Substitutions in a nanobody against profilin

The target is profilin from Gymnophiona: MSGWDCYIDSMMGTKVLQDAAIFGLHENNPSLWAGYKSGFLCKSTPQEINMLIGQDRNAILTKGACLGGQKVSVIKDNYIDDGTIDARTKNSCGGPTFAVSISRTKSALIMVVGKEGVHGGTVNTAVSPTVEYLTKSGY

The starting nanobody, numbered sequentially like the target, is: QVQLQESGGGLVQAGGSLRLSCVASGRTDALDYVVWFRQAPGKERKFVAAIFESRTAYAESVKGRFTISRDNAKNTVHLQMNSLKPEDTAVYYCHSPDARTRSSYWGKGTQVTVSS

The two are predicted to dock like this:
């Protein structure tokens, strides 16, 4: 049990998210600090995360990314500018897709997934106090 | 070391209002980031609202009825609860996580009871 679980609880408690995870970033070796255990984000591998936040932004925009085995398409890539990525899950079987919000702090990567029908803007608003606090705390 | 204390709970009729307060002793920045939770008897603790600077977030069940705010001059966080419903009956806790120490501070709670 990490001291980061309370941030997962607060974000999941808004009830607009189905998944949330926080990864610590340390020189190409990201590690899970906390996550919703039933979700897919906590299963993200270092390779998946390093590809997502890597230097080749064109590859991410054109080919998307994979997180915990779940394919996502990138909608808006502001990673270089402010550390944020707006994405959406892919569903090759024609089922629903979900908004994915990714925010980098100084030491961590915060990732969340919205419930069915929840717009990405609503997802971003729901997590904003947590993301802003961790960023300004130097994490 | 931080100690939090909630106040302002009580008995109110459905449709009424209450204003909860959370104060801290110890560090002056302990209320920079505050989360309100509530817990009904026999239920798990549930998120209500969070505030950091101008950013706020609310549980869907309270959105539009509850407003979280911070009074920097008094170093107090408030939860204004309007249009109260019997399902809002719970003990309300303020919570101050601290990322630097990885500590978690909770108040003792204040009872809110909404009668029909």
């Amino acid at each position: 049990m990490s001291g980061w679980d309370c941030y997962i609880d607060s974000m999941m408690g808004t009830k607009v998210l189905q998944d949330a995870a926080i990864f610590g970033l340390h020189e190409n070796n990201p590690s899970l600090w906390a996550g919703y255990k039933s979700g897919f984000l906590c299963k993200s591998t270092p390779q998946e995360i390093n590809m997502l936040i890597g230097q080749d932004r064109n590859a991410i925009l054109t080919k998307g990314a994979c997180l915990g085995g779940q394919k996502v398409s990138v909608i808006k890539d502001n990673y270089i500018d402010d550390g944020t990525i707006d994405a959406r899950t892919k569903n090759s079987c024609g089922g629903p897709t979900f908004a994915v919000s990714i925010s980098r702090t100084k030491s961590a990567l915060i990732m969340v997934v919205g419930k069915e029908g929840v717009h990405g803007g609503t997802v971003n608003t729901a997590v904003s106090p947590t993301v802003e606090y961790l960023t300004k705390s130097g994490y | 070391q931080v100690q939090l204390q909630e106040s302002g709970g009580g008995l109110v009729q459905a449709g009424g209002s209450l204003r909860l307060s959370c104060v801290a002793s110890g560090r002056t920045d302990a209320l920079d980031y505050v989360v309100w939770f509530r817990q009904a008897p026999g239920k798990e603790r549930k998120f209500v609202a969070a505030i950091f600077e101008s950013r706020t977030a609310y549980a869907e069940s309270v959105k539009g009825r509850f407003t979280i705010s911070r009074d920097n001059a008094k170093n107090t966080v408030h939860l204004q609860m309007n249009s109260l419903k019997p399902e809002d009956t719970a003990v309300y806790y303020c919570h101050s996580p601290d990322a630097r120490t990885r500590s978690s501070y909770w108040g003792k709670g204040t009872q809110v009871t909404v009668s029909s």

All structures and outcomes here are computed predictions, not laboratory measurements.

The first variant changes S to Q at position 104, in CDR3, and likely binds tighter than the starting design in the model. Serine has no steady target contact, whereas the longer glutamine packs against target C6, which binder H95 stops touching. The extra reach may cover C6 more effectively. Q104 enters the working design.

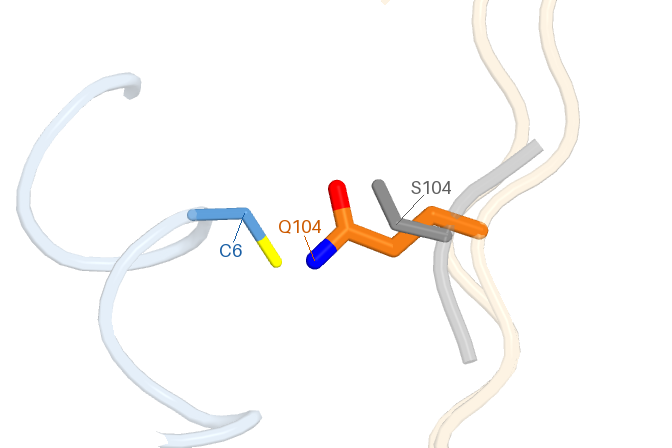
S to Q at position 104 beside target C6, with the old side chain gray, the new one orange and target residues blue. Only one of the repeated predictions is pictured each time, with dashes for its possible hydrogen bonds; the description keeps to bonds found in a majority of the models.

The next variant combines I to M at position 51 and F to I at position 52, in CDR2, with A to L at position 99, in CDR3. Its predicted interface is far less stable, and no reliable complex emerges. In the working design, I51 only grazes target P129, while F52 lies against target P129, E132, Y133 and K136. Binder A99 packs on target Y133 and Y139, and its backbone hydrogen-bonds to target Y7 and Y133. Leucine may crowd this aromatic cluster, though any of the substitutions could be responsible.

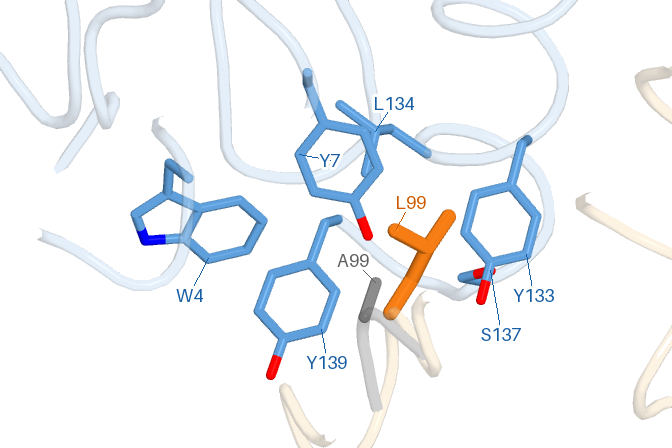
A to L at position 99, laid onto the working design's pose, near target W4, Y7, Y133 and Y139.

Y to Q at position 58, in CDR2, comes with P to R at position 97 and D to F at position 98, in CDR3. Predicted affinity falls steeply, and the binder's placement becomes uncertain. Of the original residues, P97 is the most engaged, packing on target C6 and Y7 and making a backbone hydrogen bond to target Y133. Y58 merely brushes target T14, as D98 does target Y7 and Y133. A long, charged arginine may suit the proline's site poorly, but its effect is not isolated.

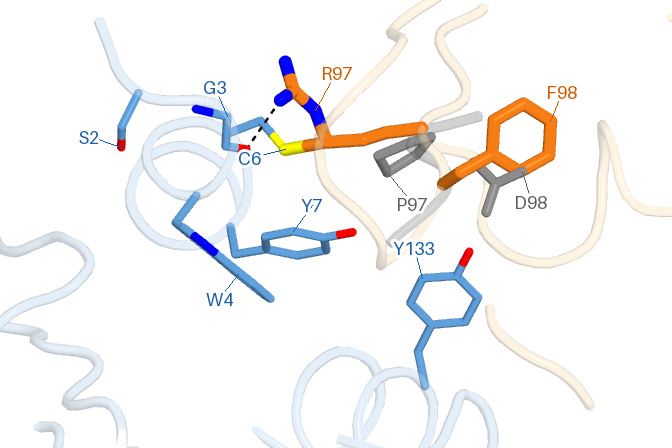
P to R at position 97 and D to F at position 98, near target W4, C6, Y7 and Y133.

In a word, the prediction for S to T at position 54 is neutral. Neither residue at this CDR2 position touches the target steadily, so the added methyl group has little to act on. The working design keeps serine.

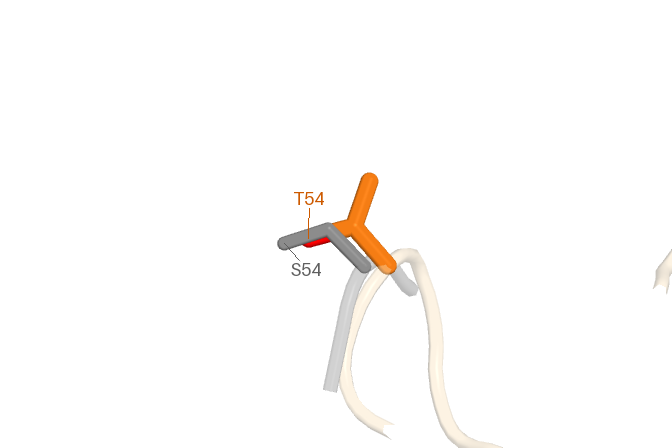
S to T at position 54, with no target residue close enough to draw.

Relative to the working design, Y to F at position 33, in CDR1, makes the predicted interaction much weaker. Tyrosine packs against target Y7, P129 and Y133 and hydrogen-bonds to target T130. Phenylalanine retains the ring without the hydroxyl, and the model finds no dependable binding pose. That hydrogen bond may help seat this version of the binder.

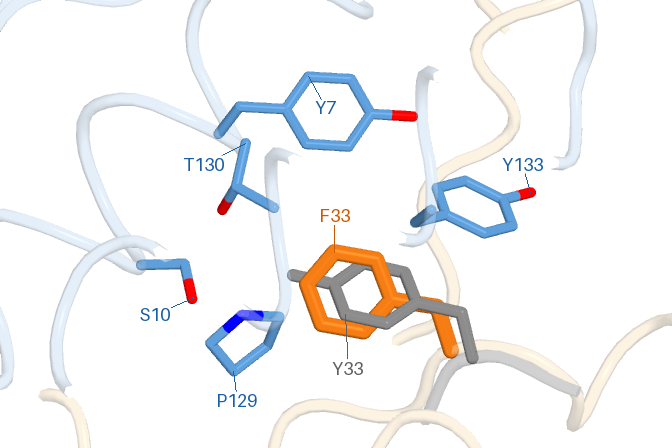
Y to F at position 33, among target Y7, S10, P129, T130 and Y133.

With I to L at position 51, F to L at position 52 and A to F at position 57, all in CDR2, the binder is expected to hold far more loosely. No convincing complex forms. Leucine replaces the F52 ring lying along the target helix, and a bulky ring replaces the A57 methyl that sits against target A126 and P129. Crowding at 57 is one possible cause.

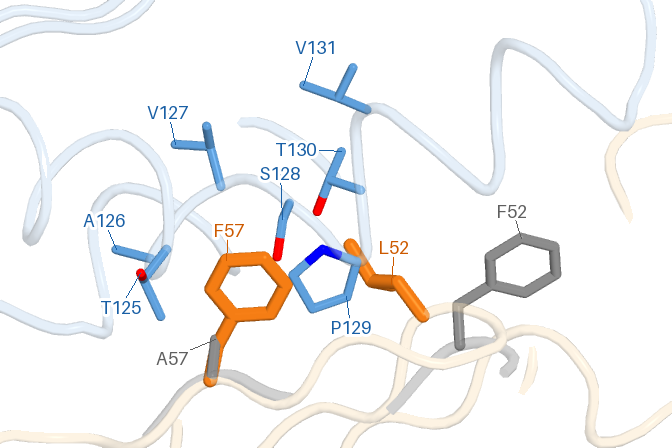
F to L at position 52 and A to F at position 57, laid onto the working design's pose, near target A126, S128 and P129.

After S to T at position 54 and P to L at position 97, the modelled interface is much less stable, with no trustworthy pose. Since T54 is neutral alone, suspicion falls on replacing the proline that rests on target C6 and Y7.

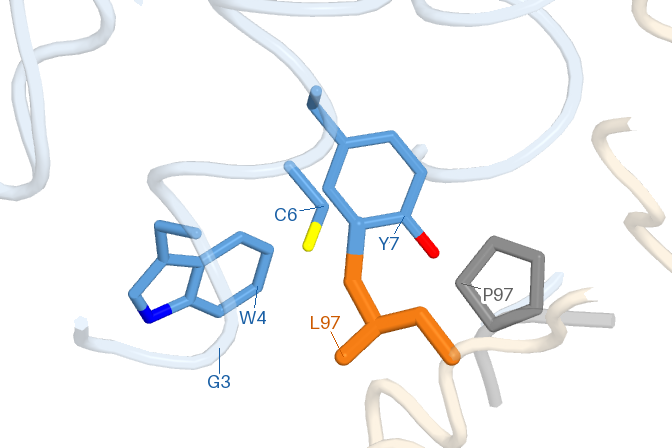
P to L at position 97, near target G3, W4, C6 and Y7.

P to L at position 97 by itself sends predicted affinity sharply down, again leaving the pose unresolved. This substitution is therefore enough to do the damage. Proline restricts the backbone, and in this setting it may hold CDR3 in shape for its hydrogen bond to target Y133.

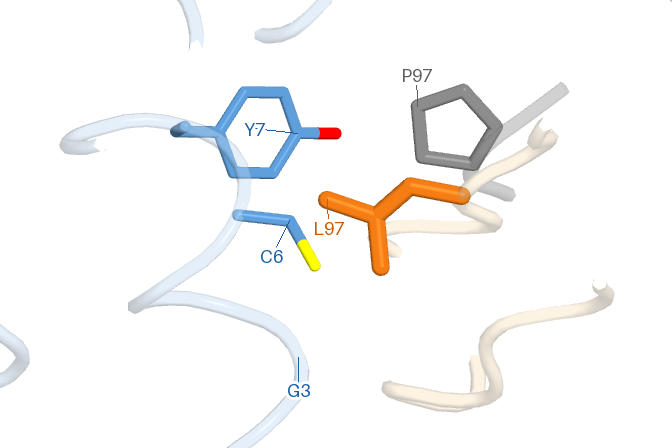
P to L at position 97, beside target G3, C6 and Y7.

The computed verdict on F to A at position 52 together with P to L at position 97 is better. L97 preserves the proline's packing on target C6 and Y7 and its backbone bond to target Y133. A52 still touches target P129, E132 and Y133, but no longer K136.

Elsewhere, binder D32 gains packing on target Y133, binder Y33 a hydrogen bond to target S10, and binder E53 a backbone hydrogen bond to target E132. Binder R55 loses a salt bridge with target E132, and framework E60 its backbone bond to target T14. Removing the ring at 52 may let the binder settle in a way that accommodates leucine, although A52 is not tested alone. Both substitutions are carried forward.

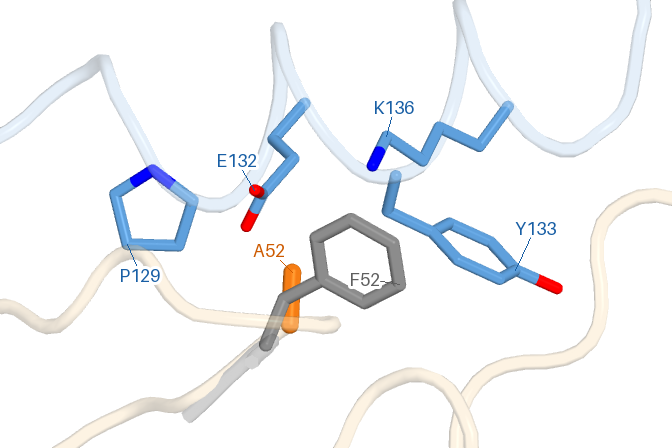
F to A at position 52, facing target P129, E132, Y133 and K136.

Y to F at position 33, with D to S at position 98 and R to Y at position 100 in CDR3, greatly weakens the predicted interaction. F33 stays against target Y7, P129 and Y133 but gives up the hydrogen bonds to target S10 and T130. Positions 98 and 100 touch the target only lightly before and after. The lost bonds may contribute, as may a change in the shape of CDR3, and this variant cannot separate the two.

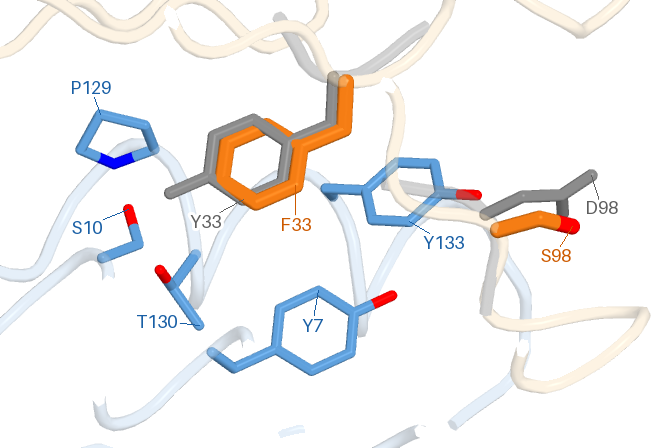
Y to F at position 33 and D to S at position 98, near target Y7, S10, T130 and Y133.

A binder with Y to Q at position 33 and A to D at position 99 is predicted to be far looser, and cannot be placed reliably. Glutamine removes the ring that packs on target Y7, P129 and Y133, while aspartate brings a charge to where alanine meets target Y133 and Y139. Either could disrupt this largely aromatic surface.

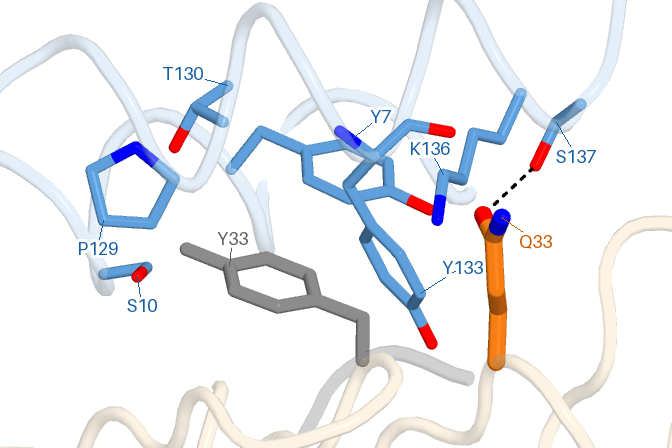
Y to Q at position 33, near target Y7, S10, P129, T130 and Y133.

With D to T at position 32 in CDR1, R to I at position 55 in CDR2 and A to V at position 99, the computed interface is far less stable and has no settled pose. In the working design, D32 touches target Y133, and R55 extends over target S128, P129 and E132. All the replacements branch close to the backbone, which may be especially awkward at 99, where the backbone itself bonds to the target. Their individual effects are unknown.

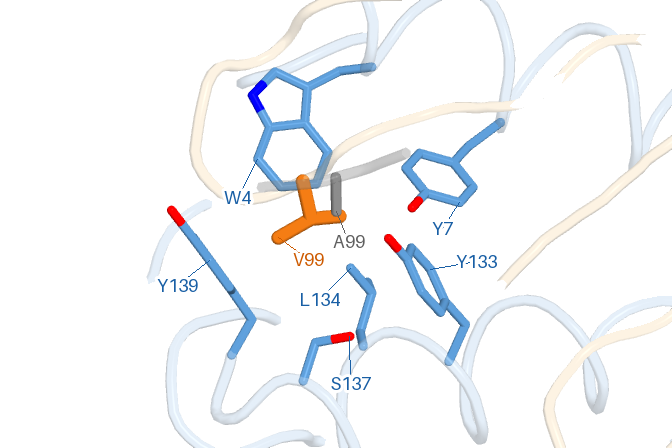
A to V at position 99, among target W4, Y7, Y133 and Y139.

R to M at position 102, in CDR3, lowers predicted affinity. Methionine keeps the packing on target W4 and adds target G3, and binder A99 gains a backbone hydrogen bond to target Y139, but binder E53 stops packing on target K136. Arginine's positive charge may suit the tryptophan ring better than a neutral chain does, so added contacts need not mean improvement. R102 stays.

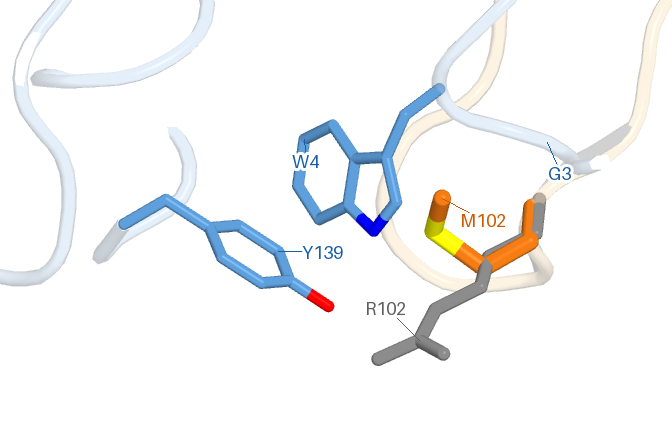
R to M at position 102, near target G3, W4 and Y139.

S to A at position 103 is best summed up as neutral in the model. This CDR3 position has no lasting target contact with either side chain, so the hydroxyl seems dispensable. The working design is unchanged.

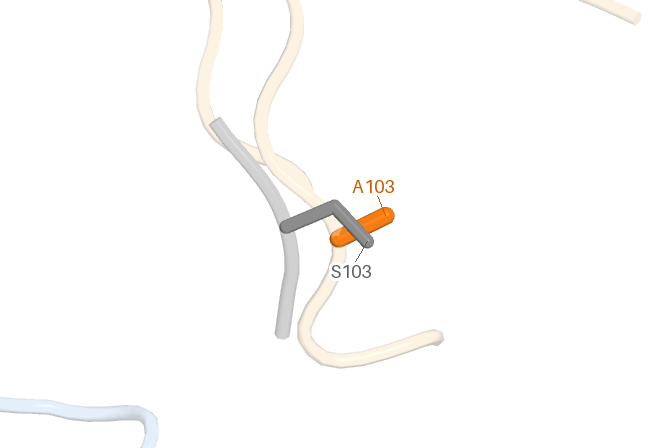
S to A at position 103, with no target residue within drawing range.

Y to F at position 33, S to T at position 54 and T to R at position 101, in CDR3, together make the predicted interaction stronger. F33 again keeps its packing on target Y7, P129 and Y133 while losing the bonds to target S10 and T130. Binder S54 by now hydrogen-bonds to target E132 through backbone and side chain, and T54 does the same. Position 101 makes no steady contact either way, but its neighbor R102 gains a hydrogen bond to target Y139.

That bond might offset the lost ones, though the contacts do not fully explain the gain and no single substitution can be credited. The hydroxyl at 33 is evidently dispensable in this combination. All three join the working design.

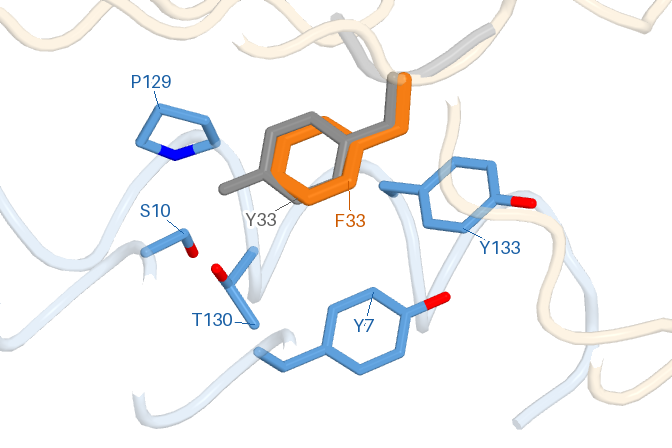
Y to F at position 33, facing target Y7, S10, P129, T130 and Y133.

With R to S at position 100, the binder is predicted to be on par with the working design. Arginine here hydrogen-bonds to the backbone of target K136 and packs on target S137, whereas serine only skims target S137 and Y139. The arginine's contacts apparently add little, and the substitution is not adopted.

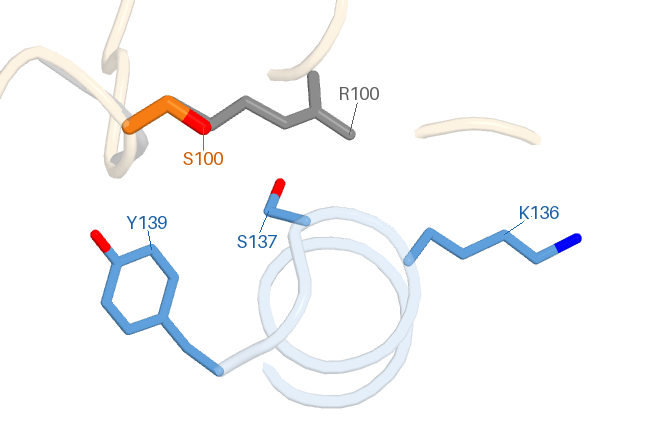
R to S at position 100, near target K136, S137 and Y139.

After A to Y at position 52, E to R at position 53 and R to F at position 55, the predicted interface is much less stable, and no credible pose remains. Tyrosine restores bulk at 52, arginine puts a positive charge where E53 forms a salt bridge with target K136, and phenylalanine replaces the flexible arginine beside target E132. Crowding and charge repulsion are both plausible causes.

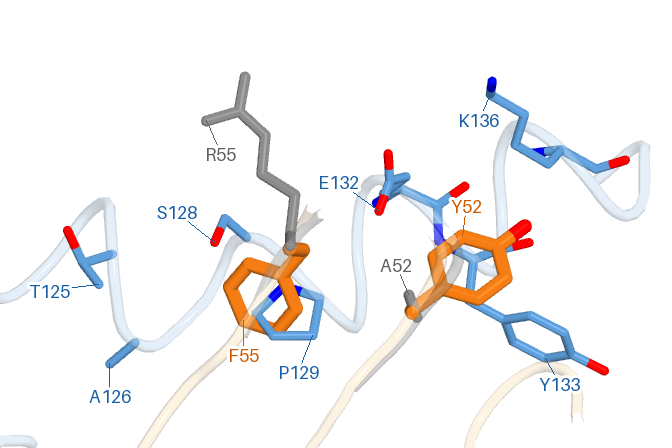
R to F at position 55 and A to Y at position 52, laid onto the working design's pose, near target S128, P129, E132 and K136.

A to F at position 57 with Y to I at position 58 brings predicted affinity far down, leaving the complex ill-defined. A57 rests on target P129, while Y58 scarcely reaches target T14. Both variants containing F57 fare badly, suggesting little room against the helix, though neither isolates it.

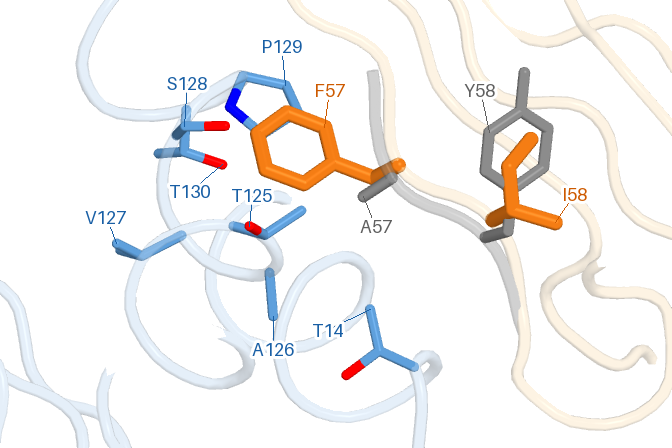
A to F at position 57 and Y to I at position 58, laid onto the working design's pose, near target T14, A126 and P129.

The best design carries F33, A52, T54, L97, R101 and Q104. It has a confidently modelled interface and is predicted to bind far better than the starting nanobody.

Its sequence is: QVQLQESGGGLVQAGGSLRLSCVASGRTDALDFVVWFRQAPGKERKFVAAIAETRTAYAESVKGRFTISRDNAKNTVHLQMNSLKPEDTAVYYCHSLDARRRSQYWGKGTQVTVSS

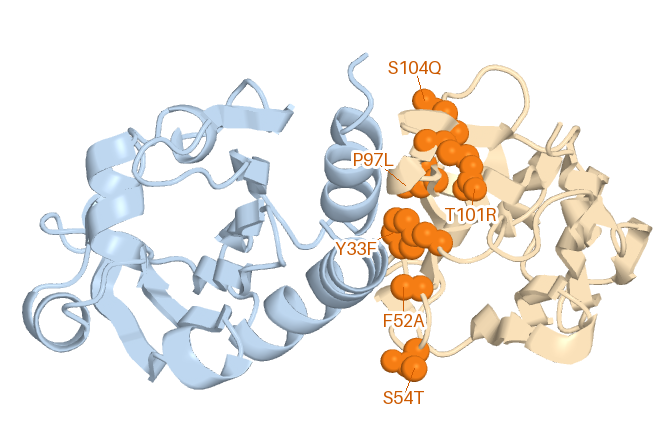
The final complex, with the target pale blue, the binder pale orange and side chains that differ from the start as orange spheres.

Against this profilin, the predictions favor a binder that spans the helical surfaces around target Y7 and Y133. An aromatic ring at binder position 33 packs on target Y7, P129 and Y133, while framework F47 covers target S10, G13 and T14. In CDR3, they favor a small alanine at 99, with its backbone bonded to the target's tyrosines, and arginine at 102 against target W4 and Y139. Position 97 meets target C6 and Y7 with a nonpolar side chain, leucine being favored only alongside A52. Glutamine is preferred to serine at 104, although its contact with target C6 is not evident in the final model.

In CDR2, the favored arrangement has small residues at 52 and 57 against target P129, an acidic 53 paired with target K136, and a hydroxyl at 54 and arginine at 55 beside target E132. The predictions argue against methionine at 102 and, less firmly because the substitutions come in groups, against bulk at 57, larger or charged residues at 99, charge reversal at 53 and removal of the ring at 33. F33 and L97 are each unfavorable alone yet belong to improved combinations, so they are best kept with their accompanying substitutions.